A binder for this MmcQ/YjbR family DNA-binding protein from Actinomycetes faces a mixed chemical problem. The site combines nonpolar side chains on helices and strands with lysines, acidic residues and loop backbone, so covering the greasy surface means also accommodating polar groups that would otherwise bond with water.

Target sequence: MSAAGGRLQDTARKAALALPDVSHGRPFTPGLDVYKVADKVFLIVTDDPDEQIITVKCEPEHARALECGYASITPGRYLDKRHWISLGPGGASRSG

Starting minibinder, 63 residues: MSKRLKKFVKEWKKKVKELEKIAESEGGTVDDLILYLVAMGYLYAAESEDEGEEDEKELRKAA

A model of the two together, with the target as the first chain:
């Protein structure tokens, strides 16, 4: 669609908004669109053309497995790296 | 968490496992992976009450 709005981010936003009791906003900075369920953050969509990622909350042992299983998944960009992972542009290529 | 949300979360656990299998399949796409990760994060956060305020404080520091 547009070069500024990444497909990754648009897909994540649509998925999150299809779920019940989801709210979102940019309470900290215009570049971070923060999604909550029952007032708890579960998804951060980064709206920066230089850093096109999404970040989701994840159980720590599962987070390590996902990081090992997907080259595009890295420890969470902004938060406690034990409970958060980030997905960047790199496709769904699996490793391991 | 409301009674309706609690019921949704219980049923959603099975759906999240199905989404994971789709994302891991040979035909899995980037969109499948995104859908799975969002659904998984939603489920985990919905069941994890203690860290909501701490997460916001950490985001404020990072911003």
């Amino acid at each position: 669609m547009s070069a500024a709005g990444g497909r990754l981010q648009d897909t994540a936003r649509k998925a999150a908004l299809a779920l019940p009791d989801v709210s979102h906003g940019r309470p900290f900075t215009p570049g971070l669109d923060v999604y909550k369920v029952a007032d708890k953050v579960f998804l951060i969509v980064t709206d920066d053309p230089d850093e096109q990622i999404i970040t989701v909350k994840c159980e720590p042992e599962h987070a390590r497995a996902l990081e090992c299983g997907y080259a595009s998944i890295t420890p969470g960009r902004y938060l406690d790296k034990r409970h958060w992972i980030s997905l960047g542009p790199g496709g769904a290529s699996r490793s391991g | 968490m409301s009674k309706r949300l609690k019921k949704f979360v219980k049923e959603w656990k099975k759906k999240v496992k199905e989404l994971e299998k789709i994302a891991e399949s040979e035909g899995g796409t980037v969109d499948d992976l995104i859908l799975y990760l969002v659904a998984m994060g939603y489920l985990y956060a919905a069941e994890s009450e203690d860290e909501g305020e701490e997460d916001e404080k950490e985001l404020r520091k990072a911003a």

Nothing here is measured experimentally: structures and binding effects alike are computed. Each round makes swaps in the current lead, the best binder so far, and they carry forward only if they improve on it.

## Round 1

What follows from p.Glu20Phe and p.Glu56Pro?

Predicted affinity is about the same, so the starting design remains the current lead. Binder Phe20 rests against target His62 and Leu66, where glutamate only grazes His62. Binder Pro56 keeps target Phe28 but gives up a salt bridge to Lys36. Gain and loss may cancel.

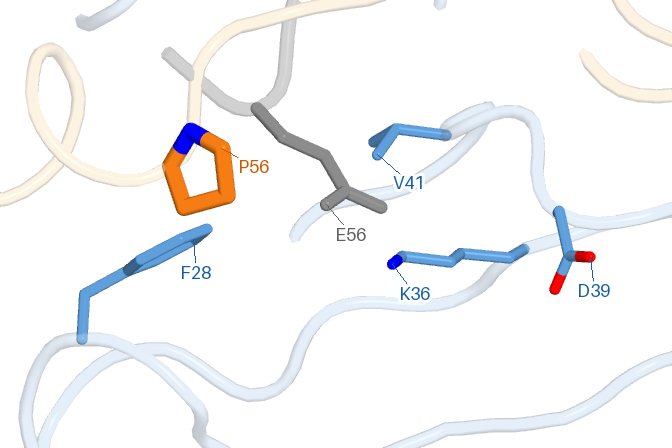
The p.Glu56Pro swap, old side chain gray and new orange, with target Phe28, Lys36, Asp39 and Val41 in blue. Dashes in these pictures mark polar contacts in a single prediction; the text counts only contacts that most of the models share.

## Round 2

How do p.Val30Ile and p.Glu49Lys fare?

The calculation has no clear preference. Binder Ile30 trades target Ala92 for Leu87, one nonpolar neighbor for another, while binder position 49 loses only a faint contact with target Lys40.

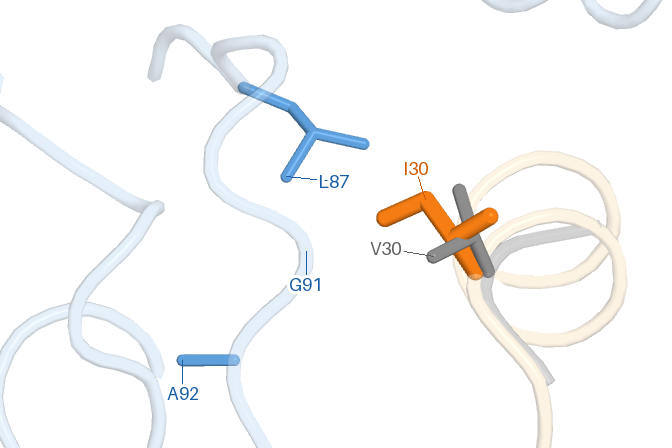
The p.Val30Ile swap beside target Leu87, Gly91 and Ala92.

## Round 3

What do p.Phe8Met and p.Glu56Ser do?

Predicted binding hardly changes. Binder Met8 keeps target Pro20 but leaves Leu19, and binder Ser56 loses the salt bridge to target Lys36. A new bridge from binder Asp50 to target Lys57 may compensate.

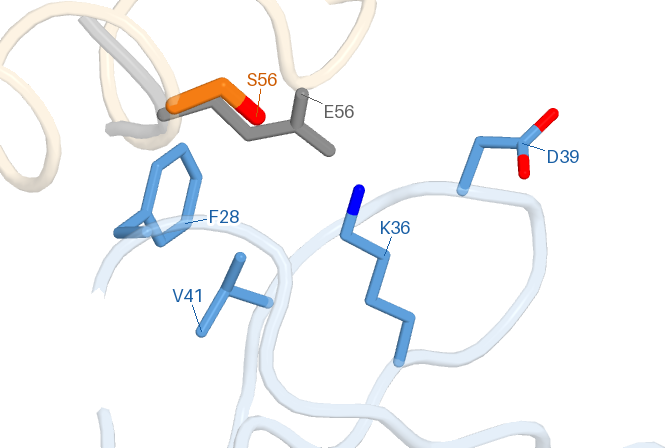
The p.Glu56Ser swap near target Phe28 and Lys36.

## Round 4

What comes of p.Phe8Tyr with p.Glu20Arg?

Predicted affinity is higher, and both swaps enter the current lead. Binder Tyr8 retains target Pro20 but not Leu19, while binder Arg20, like the glutamate, only grazes target His62. Binder Trp12 gains target Pro20, and binder Asp50 pairs with target Lys57. Those gains also appear in round 3, so the contacts leave the improvement unexplained.

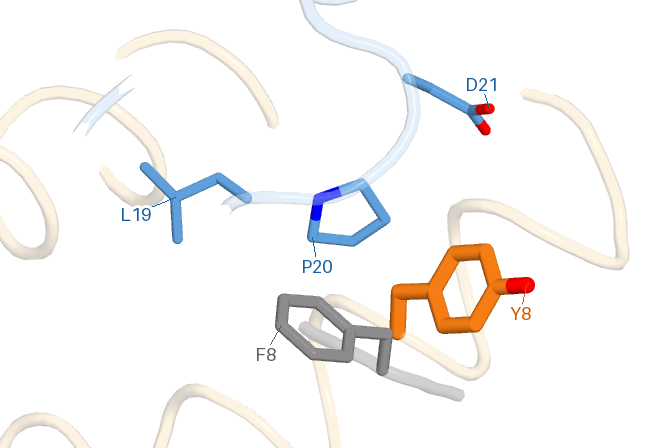
The p.Phe8Tyr swap beside target Leu19, Pro20 and Asp21.

## Round 5

How does the design respond to p.Leu5Pro, p.Leu33His and p.Leu59Ser?

Predicted binding is weaker. Binder Leu59, in helix 3, nestles among target Phe28, Val34, Val41, Ile44, Tyr78 and Leu79; serine reaches only Phe28. Binder His33 loses target Leu87, and binder Pro5 loses target Val37. Reduced nonpolar burial is a likely cause, though proline may also disturb helix 1.

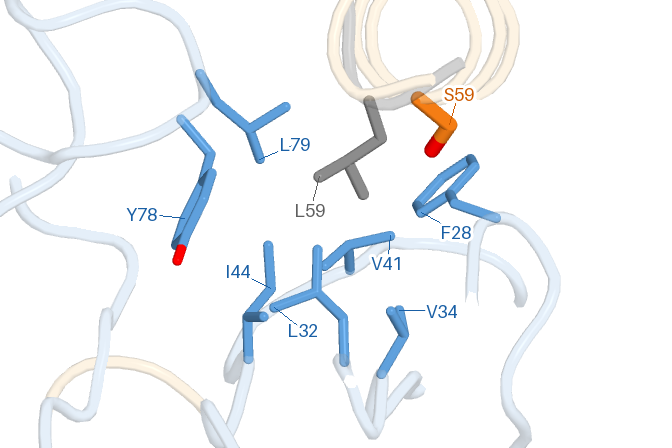
The p.Leu59Ser swap among target Phe28, Val34, Val41, Ile44, Tyr78 and Leu79.

## Round 6

What happens with p.Arg20Glu and p.Val30Glu?

Predicted affinity stays level. Binder Glu30 replaces contact with target Gly91 by a hydrogen bond to the Gly90 backbone. Binder position 20 skims target His62 with either charge, suggesting that its charge matters little.

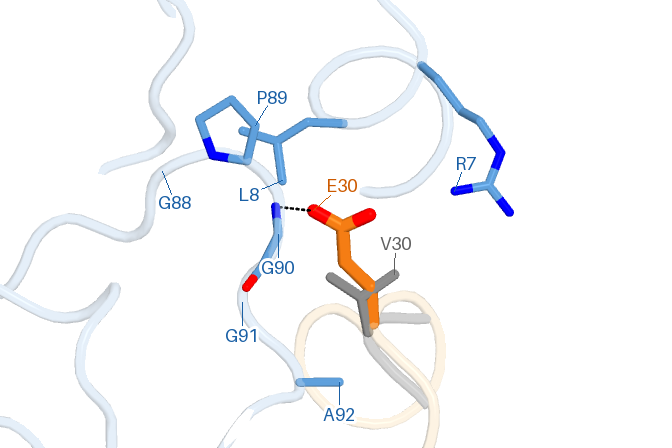
The p.Val30Glu swap near target Gly90, Gly91 and Ala92.

## Round 7

Where do p.Tyr42Trp and p.Asp50Glu leave the design?

It is neither favored nor disfavored by the calculation. Binder Trp42 loses target Val22 but preserves tyrosine's contacts with Leu19, Pro20, Val37 and Phe42. Its ring can also donate a hydrogen bond, and the bond to the target Pro20 backbone persists. Binder Glu50 loses the bridge to target Lys57.

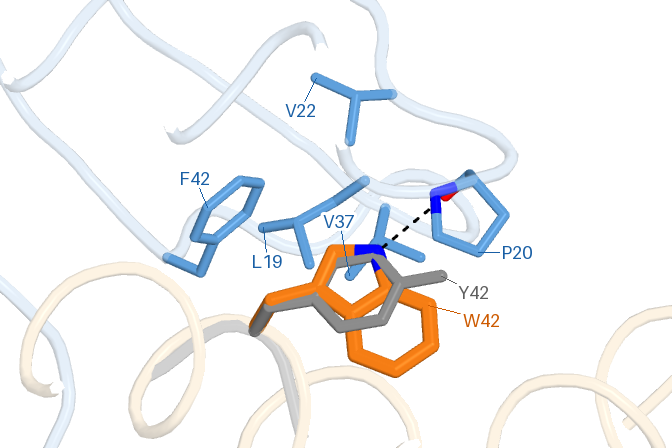
The p.Tyr42Trp swap among target Leu19, Pro20, Val22, Val37 and Phe42.

## Round 8

What is the effect of p.Tyr44Trp, p.Ser48Asp and p.Glu58Met?

Predicted binding is much the same. Binder Trp44 still lies along target Lys57, Cys58 and Glu59, but loses His83. Binder Asp48 takes over from Asp50 in pairing with target Lys57, and binder Met58 settles against target Leu79 and Asp80, apparently an even exchange overall.

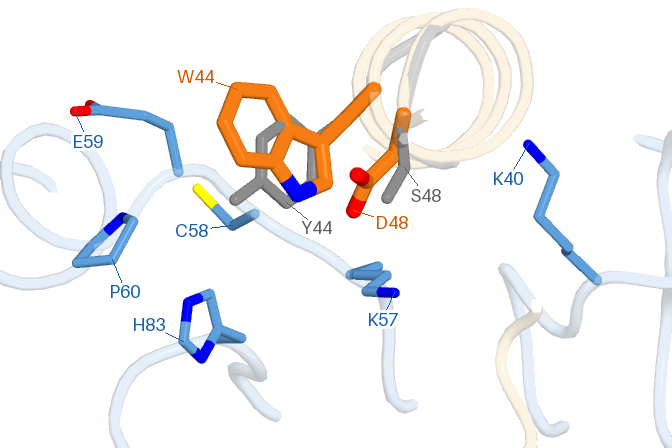
The p.Tyr44Trp and p.Ser48Asp swaps near target Lys40, Lys57, Glu59 and His83.

## Round 9

How do p.Leu33Lys and p.Leu35Ile compare with the current lead?

They roughly match it in predicted affinity. Binder Lys33 keeps target Tyr70, perhaps through its hydrocarbon stem, but loses Leu87 and Ala92. Binder Ile35 covers target Ala15 as leucine does.

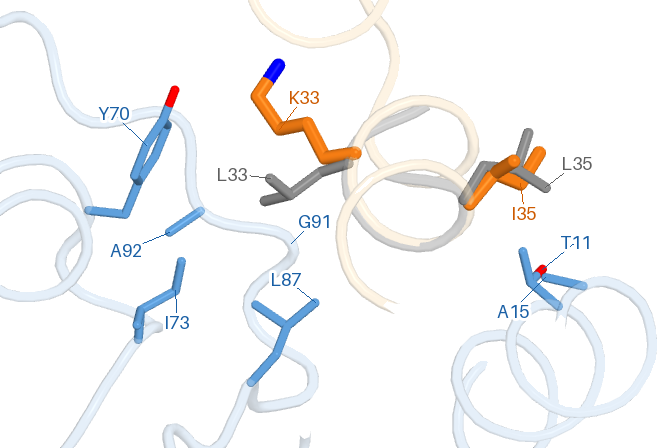
The p.Leu33Lys and p.Leu35Ile swaps with target Ala15, Tyr70, Leu87 and Ala92.

## Round 10

What results from p.Leu5Phe and p.Ile34Val?

The pair is disfavored by the calculation. Binder Phe5 touches target Ala38 as well as Val37, and binder Val34 exchanges target Leu87 for Ile54. Salt bridges from binder Arg4 and Asp50 to target Asp21 and Lys57 disappear. The ring may shift helix 1, but the contacts single out neither swap.

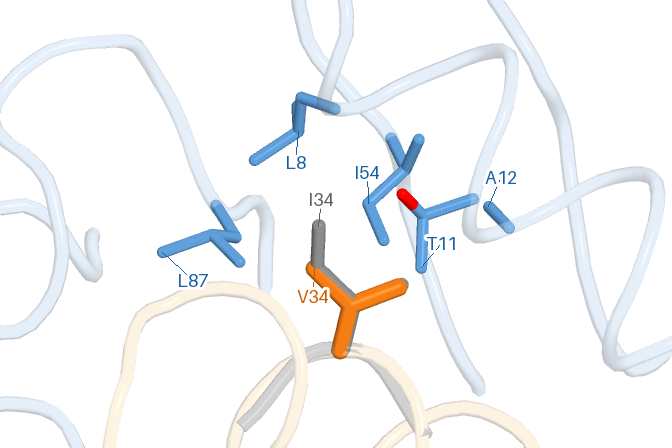
The p.Ile34Val swap among target Leu8, Thr11, Ala12, Ile54 and Leu87.

## Round 11

What do p.Tyr44Glu and p.Lys57Glu bring?

Predicted affinity is lower. Binder Glu44 stays along target residues 57 to 59 but loses His83 and places a negative charge near Glu59. Binder position 57 has no lasting target contact either way, so repulsion and the missing ring at binder position 44 are the likelier causes.

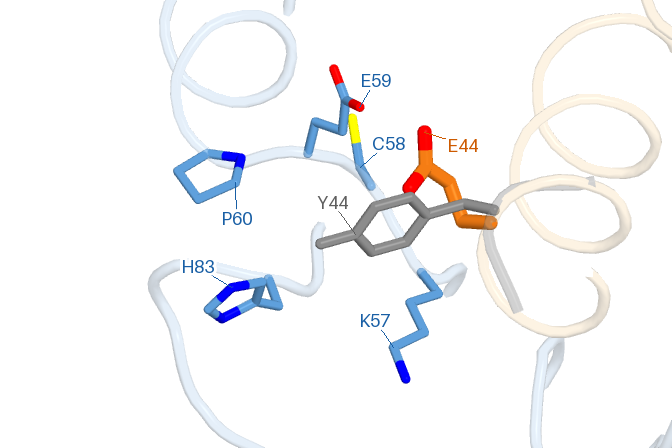
The p.Tyr44Glu swap beside target Lys57, Cys58, Glu59 and His83.

## Round 12

How does p.Glu24Ala with p.Gly41Trp turn out?

Predicted binding is far weaker. Binder Gly41 lightly touches target Phe42 and Lys57; tryptophan contacts target residues 56 to 59 and bonds to the Lys57 backbone. Meanwhile binder Tyr36, Met40 and Tyr44 lose target His62, Cys58 and His83, respectively, suggesting that the bulky ring displaces helix 2. Binder Ala24 also loses a backbone hydrogen bond to target Arg94.

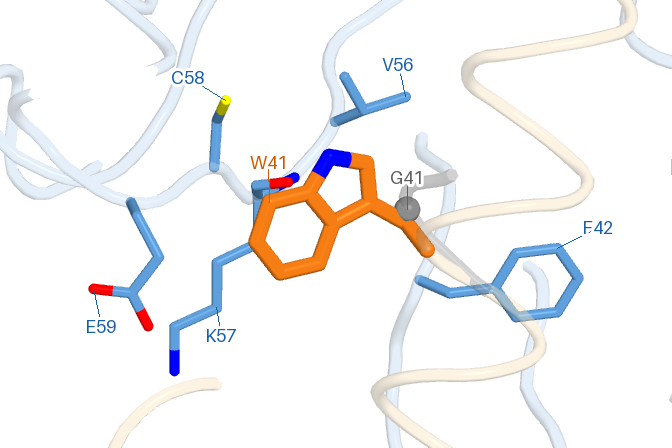
The p.Gly41Trp swap with target Phe42, Val56, Lys57, Cys58 and Glu59.

## Round 13

What follows from p.Arg4Lys, p.Arg20Glu and p.Leu35Lys?

Little changes in predicted affinity. Binder Lys4 drops the salt bridge to target Asp21, binder Lys35 loosens contact with target Ala15, and binder position 20 still only skims target His62. These interactions appear dispensable here.

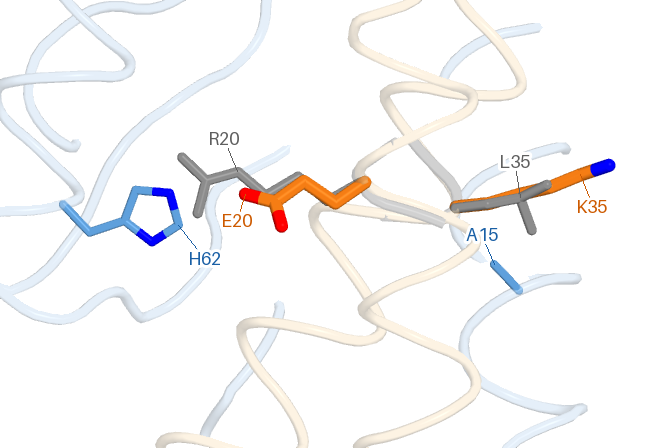
The p.Leu35Lys and p.Arg20Glu swaps with target Ala15 and His62.

## Round 14

How do p.Ala23Trp, p.Glu24Asp and p.Val30Trp fare?

Predicted binding holds steady. Where binder Val30 meets only target Gly91, tryptophan spreads across a target patch including Tyr70, Ile73, Leu87 and Pro89. Binder Trp23 also reaches target Tyr70, but binder positions 23 and 24 lose backbone bonds to target Arg94, possibly offsetting the added coverage.

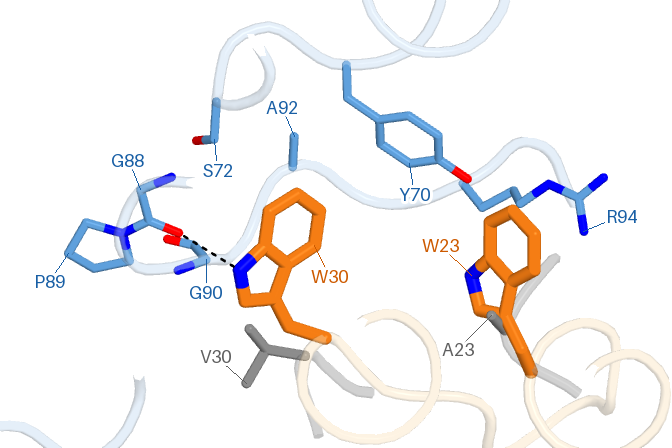
The p.Val30Trp and p.Ala23Trp swaps near target Tyr70, Pro89 and Arg94.

## Round 15

What happens with p.Ile34Ala and p.Glu51Gly?

The calculation finds little difference. Binder Ala34 largely withdraws from target Leu8, Thr11, Ala12 and Leu87, while binder position 51 remains peripheral. Binder Leu33 and Leu37 gain target Ile73 and Val56, so the helix may resettle around the smaller residue.

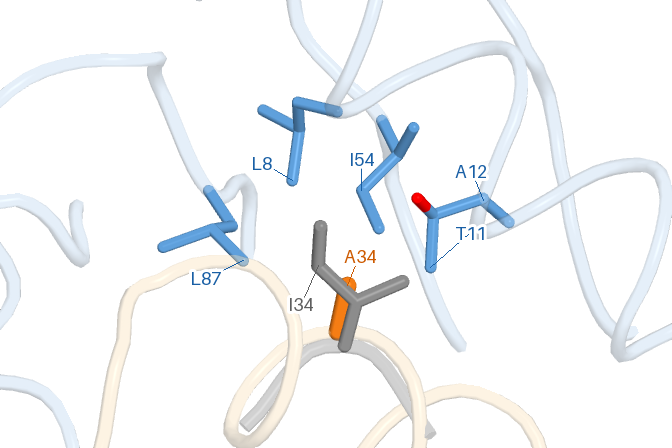
The p.Ile34Ala swap among target Leu8, Thr11, Ala12 and Leu87.

## Round 16

What comes of p.Asp31Glu with p.Tyr42Trp?

Predicted affinity is essentially unchanged. Binder Glu31 still touches target Thr11 but loses aspartate's hydrogen bond to it and the salt bridge to target Arg7. Binder Trp42 again reproduces most of tyrosine's contacts.

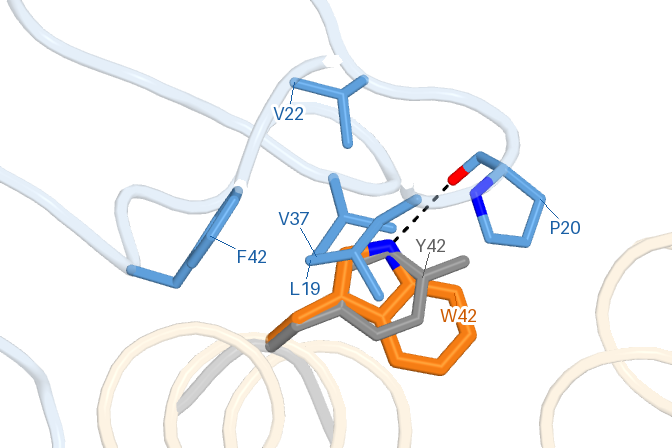
The p.Tyr42Trp swap beside target Leu19, Pro20, Val37 and Phe42.

## Round 17

What does p.Val38Ala do alongside p.Tyr42Trp?

Predicted binding is stronger, and both swaps join the current lead. Binder Val38 sits against target Ala12, Ala15, Ala16 and Leu43, whereas alanine just brushes Ala15, Leu19 and Phe42. Binder Trp42, one helical turn away, makes the same contacts as in rounds 7 and 16. Alanine may give the larger ring room to settle, but it is never tried without tryptophan.

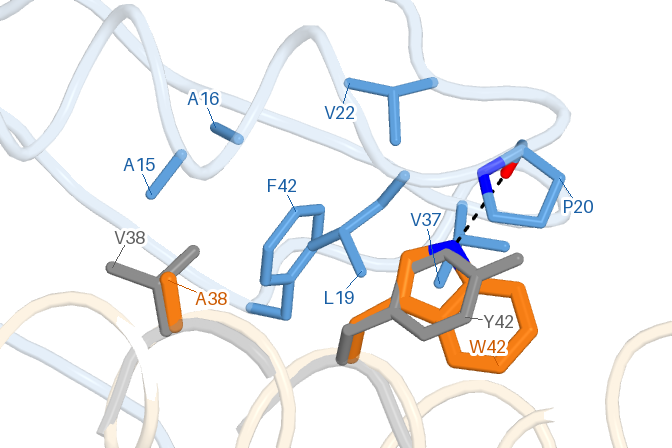
The p.Tyr42Trp and p.Val38Ala swaps with target Ala15, Leu19, Pro20 and Phe42.

## Round 18

How does the design respond to p.Glu26Lys, p.Glu56Asn and p.Glu58Gln?

It is favored by the calculation, and all three swaps enter the current lead. Binder Glu56 pairs with target Lys36 but also lies near the like-charged Asp39; neutral asparagine instead rests on target Phe28. Binder Gln58 turns glancing contact into close contact with target Leu79 and Asp80, bonding to the Asp80 backbone. Binder position 26 stays off the interface. Removing negative charge near the target's aspartates may help, though no swap is isolated and earlier rounds with neutral residues there show no gain.

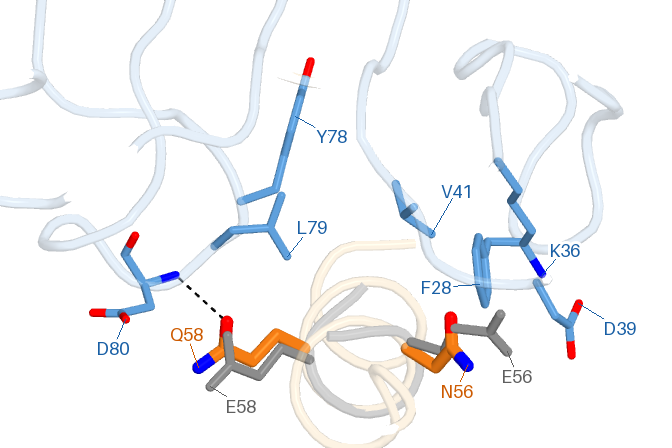
The p.Glu56Asn and p.Glu58Gln swaps near target Phe28, Lys36, Asp39, Leu79 and Asp80.

## Round 19

What is the effect of p.Gly41Ala and p.Glu49Pro?

Predicted affinity stays about level, so neither is kept. Binder Ala41 firms up glycine's light contacts with target Phe42, Val56 and Lys57, and binder position 49 remains unengaged. A methyl group apparently fits where tryptophan does not.

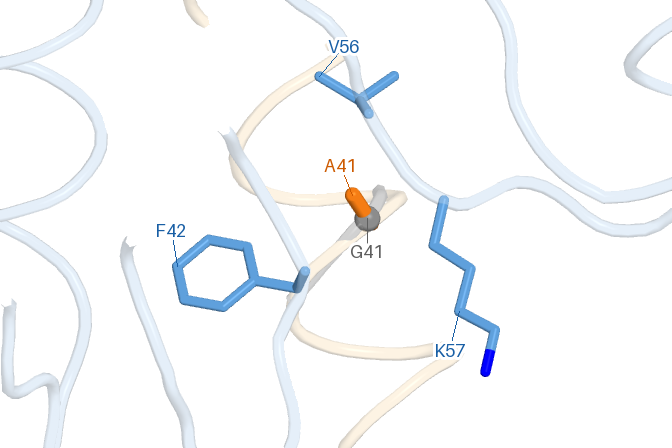
The p.Gly41Ala swap beside target Phe42, Val56 and Lys57.

## What the target wants

The best design comes from round 18 and is far ahead of the start in predicted binding. It carries p.Phe8Tyr, p.Glu20Arg, p.Glu26Lys, p.Val38Ala, p.Tyr42Trp, p.Glu56Asn and p.Glu58Gln.

Final sequence: MSKRLKKYVKEWKKKVKELRKIAESKGGTVDDLILYLAAMGWLYAAESEDEGEEDNKQLRKAA

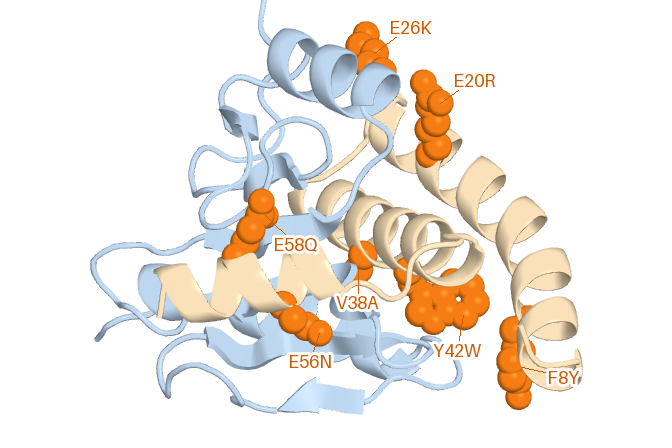
The final complex, target pale blue and binder pale orange, with side chains that differ from the start as orange spheres.

Because swaps come in groups, preferences at single positions are inferences. On binder helix 2, the predictions favor Trp42 paired with a small Ala38 by target Leu19 and Pro20, glycine or alanine at binder position 41, and an aromatic ring at binder position 44 along target residues 57 to 59. On helix 3, they favor binder Leu59 in its nonpolar pocket, with neutral amides at 56 and 58, while binder Asp55 pairs with target Lys57. On helix 1, they favor keeping binder Leu5, with the aromatic Tyr8 and Trp12 over target Pro20.

Binder positions 20, 30 and 35 tolerate varied chemistry. The predictions argue against great bulk at binder position 41, negative charge at 44, proline or phenylalanine at 5, and a small polar residue at 59.